The target is bacterial 5-hydroxyisourate hydrolase: MTRLSTHVLDQRNGKPAAGVLVTLTRVGDPEPIARLRTNADGRLDAPLLEEGEGGTYQLEFEVKDYFEASGVSSPFLDRVPVQVTLAATESYHVPLLITPWSYSVYRGS

The starting binder is a nanobody, numbered sequentially along its chain: QLQLVESGGGLVQAGGSMRLSCAASRNLKYLLMGWHRQAPGKQRELVAKIGSSSTTYADSVKGRFTISRDNTKNTVYLQMNSLKVEDTAVYYCAANANSAQWFYWGQGTQVTVSS

This is the structural model for those sequences.
């Protein structure tokens, strides 16, 4: 089974990004298969993919809505798409670091 | 659009058996599938779920209900044995990538258990 999780950190304010909407799709299928908001620690209360198969997936983070809900202008970044290919029977953690102007994504452990 | 259609519900005597089916409009093997039920005046509750390698059951149905799937037919089943009056509910099939939120739902099928 394949597992996928994420964590969103607000680098502008030096804290976890709470309330970020994250949508998961499988590439080739336009219908979302998960849609969760980050909690107070910037994490999800469940994995985006709990017992899936290997393949190519896209995470989509609503970064602009997050910053603007907290009173920070976000005139450059809007939604941040992250497309990843997941191997079968592996667990992936994919953190996202954000500002209104930049993001970084990587595979954690 | 993923569509889920339940069938197999109806009236059954206590102690009896019934099998529910959930047909999907496309391949489901990368998703979690679940059966939920909602009795009159109660909140909808998870009854059983099936992933790629695991199954989970509510305590109230363990040993009596079995969830299974046939990926060649895009169908998920709920075999219900030793039925009790308290199993009376509308049963819904659901799908998602995780069990925190069930994103796709069928229309439901009524199961009525009479004494």

Every structure and outcome here is a computed prediction, and no binding has been measured.

The first trial applies R26A/S52V/S99R to the starting design, which is the template until a variant outranks it. Binder R26 forms salt bridges with target D29 and E31, S52 grazes target M1, E51 and G52, and S99 hydrogen-bonds to target E50. Compared with the template, these mutations produce far looser predicted binding. The variant cannot be placed reliably on the target, so its contacts are unknown. Losing the salt bridges is one plausible cost, and arginine may not fit where serine sat.

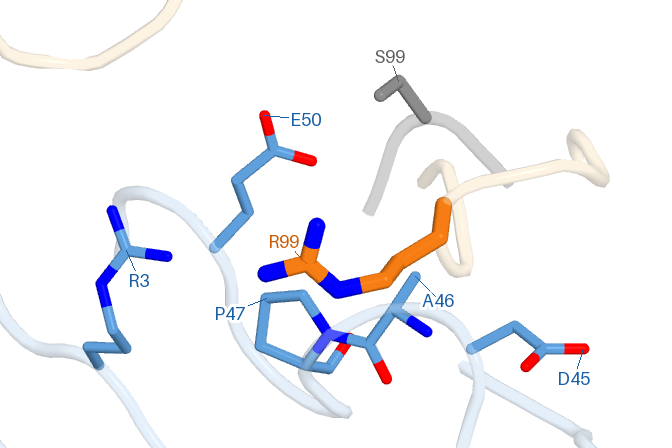
S99R is overlaid on the template's pose near target P47 and E50, with the old side chain gray, the new one orange and target residues blue. Here and below, any dashes link polar atoms that lie close in one sampled model; the description keeps to bonds found in a majority of the models.

Trial 2 is S54K/A97P/N98S. Binder S54 hydrogen-bonds to target E51, A97 pairs its backbone with that of target I33 and E50, and N98 hydrogen-bonds to the backbone of target P47 and L48. The predicted affinity trails the template's by a wide margin. No dependable complex emerges, but proline is a natural suspect, since it has no amide hydrogen to donate and restricts the shape of the loop.

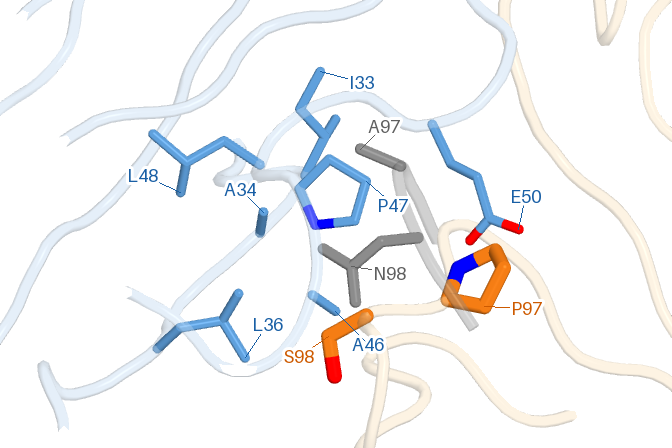
A97P/N98S is superimposed on the template's pose beside target I33, P47, L48 and E50.

In trial 3, L31F/K49Y/A97I replaces binder L31, which rests against target I33, K49, which forms a salt bridge with target E50, and A97, which nestles against target I33 and L49. Following these mutations, the binder is expected to bind much less tightly. Its placement is uncertain. Tyrosine removes a charge that complements E50, and the bulkier residues at 31 and 97 may crowd I33.

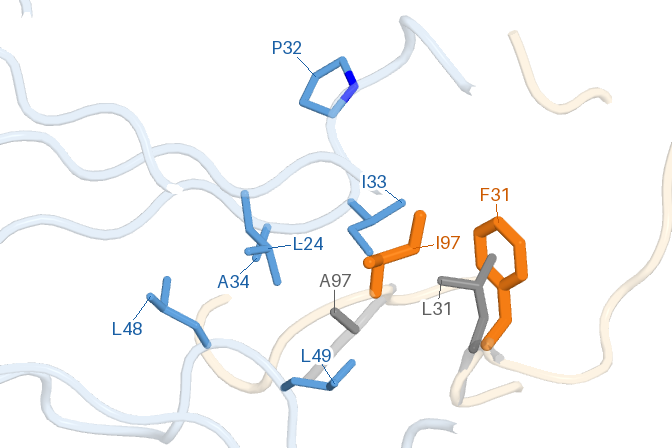
A97I/L31F is laid onto the template's pose near target I33 and L49.

Trial 4 makes L32F/S52G/Y104W. Binder L32 lies against target E50 and E51, S52 is only marginally in contact, and Y104 hydrogen-bonds to the backbone of target P32. This set produces far looser modelled binding than the template, with no trustworthy geometry to inspect. Tryptophan lacks the tyrosine hydroxyl, which may matter, although a rigid ring at 32 or added flexibility at 52 could also contribute.

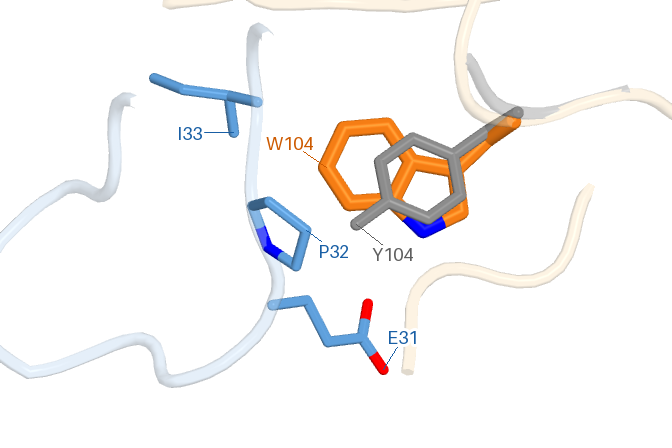
Y104W is overlaid on the template's pose next to target E31, P32 and I33.

Trial 5, S54A/N98V, changes the binder residues that hydrogen-bond to target E51 and to the backbone of target P47 and L48. The computed affinity falls far short of the template's, and the binding mode is unresolved. Neither new side chain can form hydrogen bonds, so polar groups on the target are probably left without partners.

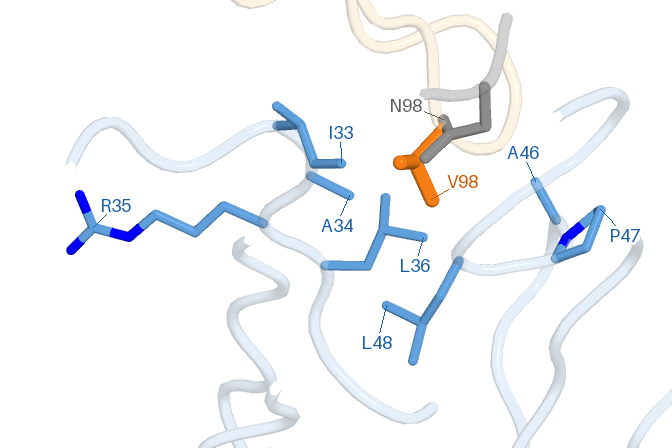
N98V is placed on the template's pose near target L36, P47 and L48.

Trial 6 is N98Y/F103Y, both in the binder's CDR3 loop. N98 reaches the target backbone at P47 and L48, while F103 leans on target P32 and R35. After this pair, the binder is predicted to hold the target much less tightly. The new contacts are unreliable. Tyrosine may be too long to reproduce the asparagine's bonds, and a hydroxyl at 103 could be costly to bury.

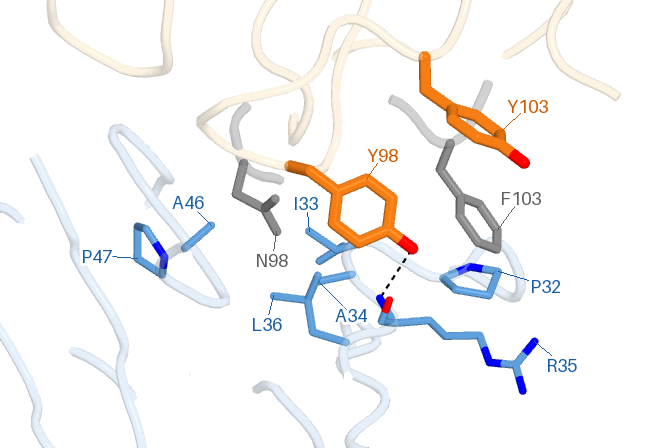
N98Y/F103Y is shown with target P32, R35 and P47.

In trial 7, Q101Y/F103E alters binder Q101, which sits against target L36, and the F103 ring beside target P32 and R35. Relative to the template, the mutations give far weaker predicted binding, and no clear arrangement of the complex results. Glutamate could in principle pair with R35, but it also gives up nonpolar surface and brings negative charge to an acid-rich site. The tyrosine's share cannot be separated out.

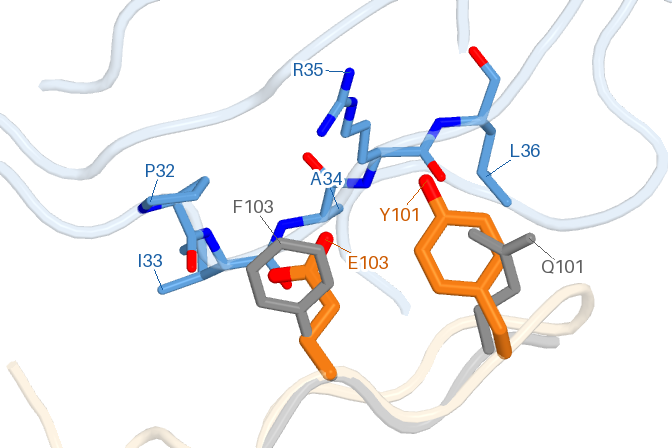
F103E/Q101Y is superimposed on the template's pose beside target P32, R35 and L36.

Trial 8 makes S52T/S99A. Binder S52 brushes target M1, E51 and G52, and S99 bonds to target E50 through both backbone and side chain. The expected affinity plainly trails the template's, though by less than in the preceding trials. The pose is again uncertain. Losing the hydroxyl at 99 is a reasonable explanation, but threonine's extra methyl may also play a part.

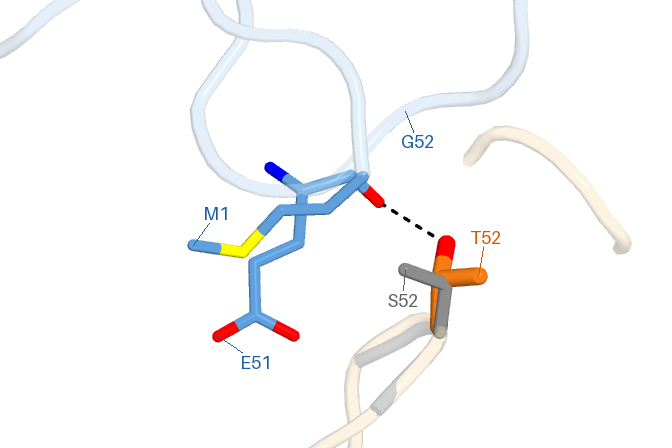
S52T appears with target M1, E51 and G52.

Trial 9 is N96R/Q101T/F103Y. Binder N96 lightly touches target I33 and A34, Q101 meets target L36, and F103 meets target P32 and R35. Following these mutations, the binder is predicted to bind less tightly. Without a reliable structure the cause is open: arginine may crowd the loop, threonine may fall short of L36, or tyrosine may suit 103 poorly.

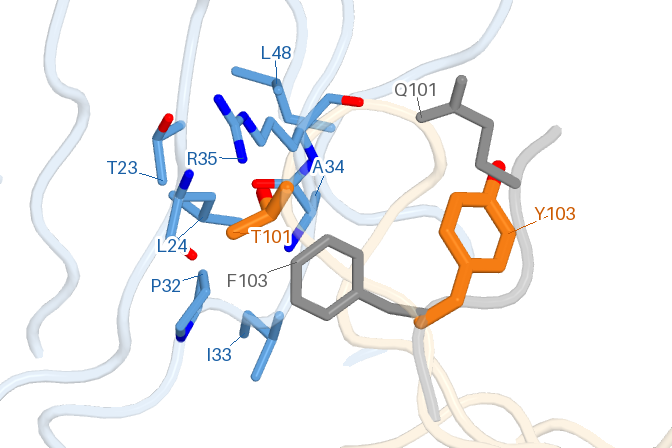
F103Y/Q101T is laid onto the template's pose near target P32, I33, A34 and R35.

Trial 10 takes S54K/A97P, changing the binder serine that bonds to target E51 and the alanine whose backbone pairs with target I33 and E50. The pair produces far looser computed binding than the template, again without a credible placement. N98S is therefore not needed for a loss like that in trial 2. Proline remains suspect, and any attraction between lysine and E51 is evidently too little to offset the damage.

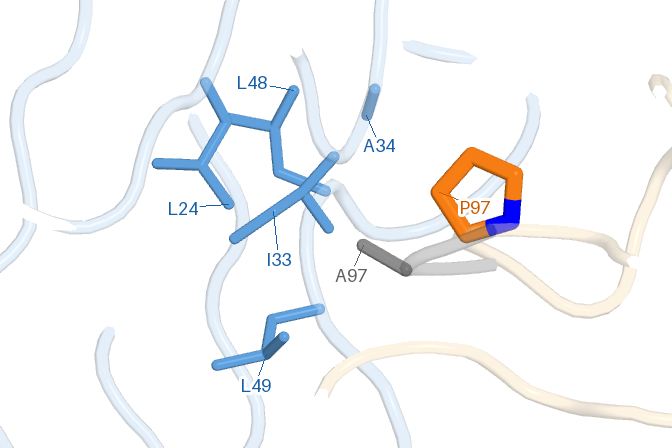
A97P is shown among target I33, A34, L48 and L49.

Trial 11 makes K29H/F103L. Binder K29 lies against target E53, and F103 against target P32 and R35. The predicted affinity far exceeds the template's, and this variant becomes the template. H29 keeps the contact with E53 and adds a hydrogen bond to it, while L103 settles along target strand residues I33, A34 and R35. A branched aliphatic side chain may follow this strand better than a flat ring, though either mutation could account for the gain.

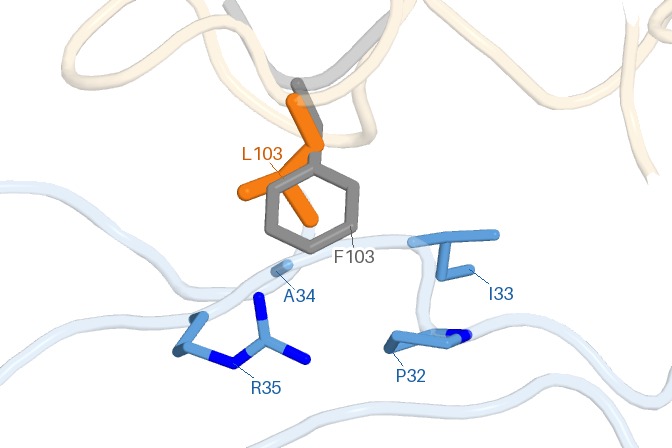
F103L is shown beside target P32, I33, A34 and R35.

Trial 12 is L103Y/Y104F. Binder L103 covers target I33 through R35, and Y104 rests on target P32 and hydrogen-bonds to its backbone. With these mutations, the binder is expected to bind much less tightly than the new template. Y103 now touches only P32, F104 lies against target E31 and I33 without the hydrogen bond, and binder Q1 loses its backbone bond to E31. Both the poorer strand coverage and the missing hydroxyl at 104 plausibly contribute.

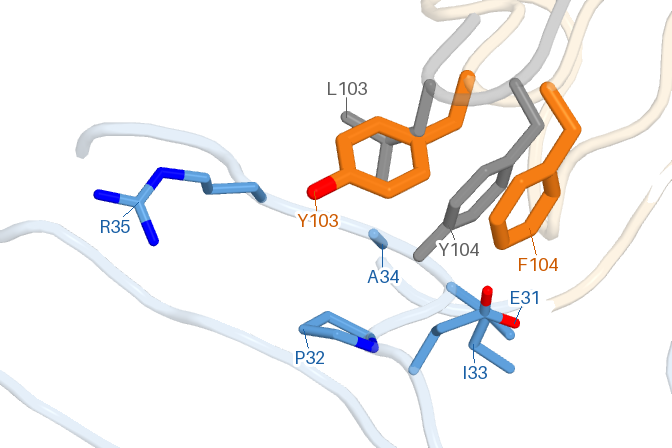
L103Y/Y104F appears with target E31 through R35.

In trial 13, R26M/L103F replaces the binder arginine that forms salt bridges with target D29 and E31, and the leucine along target I33 through R35. Compared with the template, this produces far looser predicted binding, and the interface cannot be resolved. Methionine offers length without charge, while phenylalanine reverses part of trial 11, so each is a credible cause.

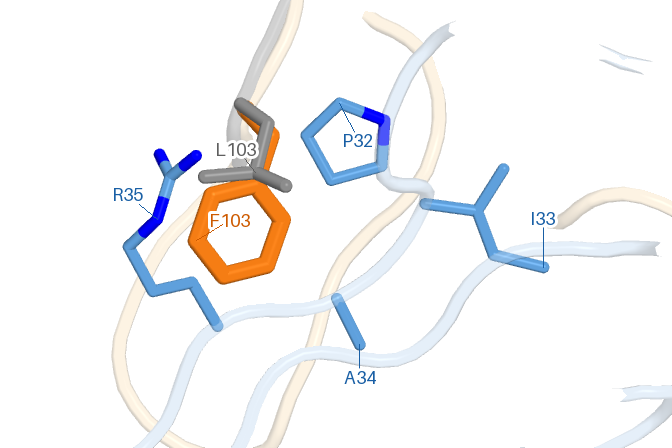
L103F is overlaid on the template's pose near target P32 through R35.

Trial 14 makes M33V/N96T. Binder M33 has no persistent contact with the target, and N96 only skims target I33 and A34. The modelled affinity exceeds the template's, and both mutations are carried forward. V33 still makes no lasting contact, and T96 just reaches I33. Elsewhere, binder S53 gains a hydrogen bond to target E51, and Q101 gains one to the backbone of target R35. In exchange, binder Y30 loses contact with target E53, S52 its backbone bond to E51, and N98 its bond to target L48. The mutated residues' own contacts do not explain the gain, which may come from the loops settling differently.

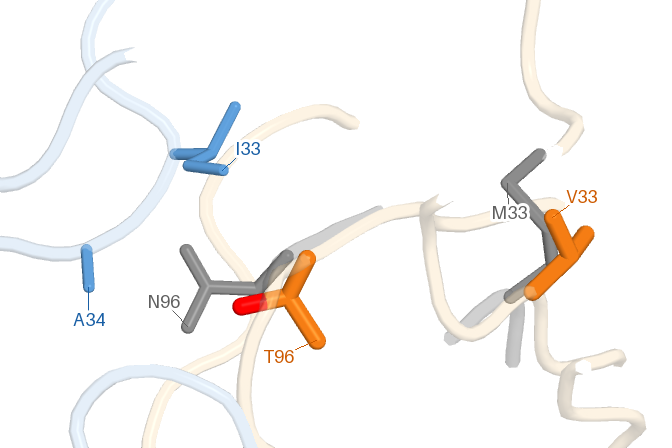
N96T/M33V is shown with target I33 and A34.

Trial 15 is G51Y/Y104F. Binder G51 grazes target E51, while Y104 lies over target E31 and P32 and bonds to the P32 backbone. Following these mutations, the binder is predicted to bind far less tightly, with no well-defined pose. Every variant lacking the Y104 hydroxyl has fared poorly, but always alongside other changes, and here a large ring in place of glycine could be disruptive by itself.

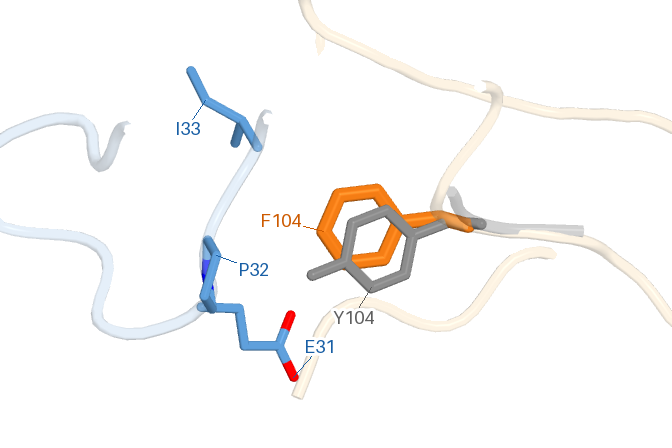
Y104F appears next to target E31, P32 and I33.

Trial 16 makes L28I/T96G/L103M. Binder L28 has no stable target contact, T96 brushes target I33, and L103 now rests on target I33 and A34. The mutations produce tighter predicted binding than the template, and the variant takes its place. I28 and G96 remain as peripheral as their predecessors, but M103 spans target P32 through R35, and binder Y30 regains contact with target E53. Flexible methionine probably molds to this stretch, although indirect effects from 28 and 96 cannot be excluded.

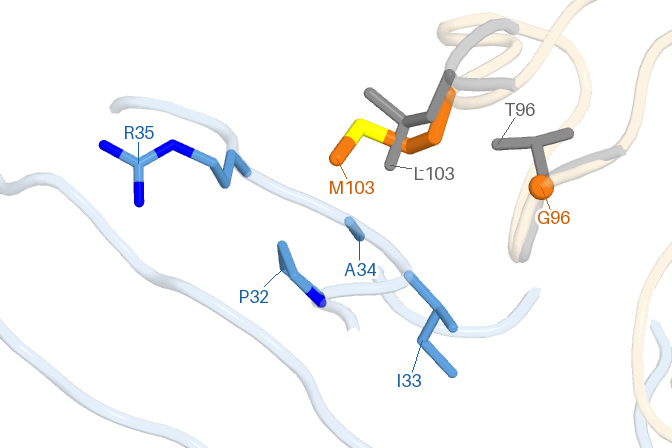
L103M/T96G is shown with target P32, I33, A34 and R35.

Trial 17 is L32I/A97D/S99D. Binder L32 leans on target E50, A97 fits against target I33 and L49 while pairing backbones with I33 and E50, and S99 hydrogen-bonds to E50. The computed affinity trails the template's by a large margin, and no contacts can be assigned with confidence. Aspartate at 97 would likely bury a charge against nonpolar side chains, and at 99 it could repel E50.

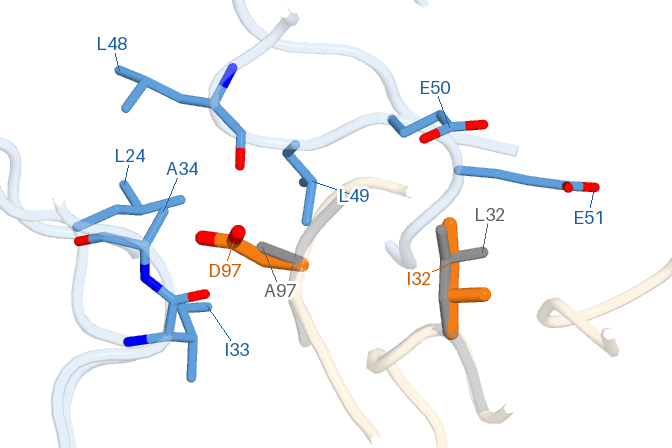
A97D/L32I is superimposed on the template's pose near target I33, L49, E50 and E51.

The best design overall comes from trial 16. It carries L28I/K29H/M33V/N96G/F103M relative to the start, is predicted to bind far more tightly, and has a confidently modelled interface.

Its sequence is: QLQLVESGGGLVQAGGSMRLSCAASRNIHYLLVGWHRQAPGKQRELVAKIGSSSTTYADSVKGRFTISRDNTKNTVYLQMNSLKVEDTAVYYCAAGANSAQWMYWGQGTQVTVSS

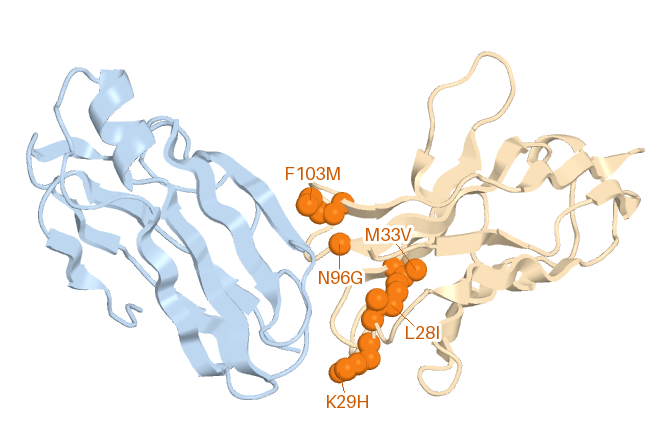
The whole final complex shows the target in pale blue and the binder in pale orange, with side chains that differ from the start as orange spheres.

The predictions favor a binder that meets the target's acidic loops with positive charges and hydrogen-bond donors. Binder R26 pairs with target D29 and E31, K49 and S99 with target E50, S53 and S54 with target E51, and H29 with target E53. Between those loops, target I33 takes nonpolar contact from binder Y30, L31 and A97. Position 97 appears to need a small residue with a backbone free to hydrogen-bond, while binder N98, Q101 and Y104 supply polar groups for the target's backbone. At binder 103, the better designs lay leucine or methionine along the target strand, and at 96 they carry a small residue.

The predictions disfavor variants that remove the binder's salt bridges or side-chain hydrogen bonds, put proline or bulk at 97, place an aromatic ring at 103, or add acidic residues to CDR3. Because every trial changes several residues together, each of these preferences is an inference from combinations.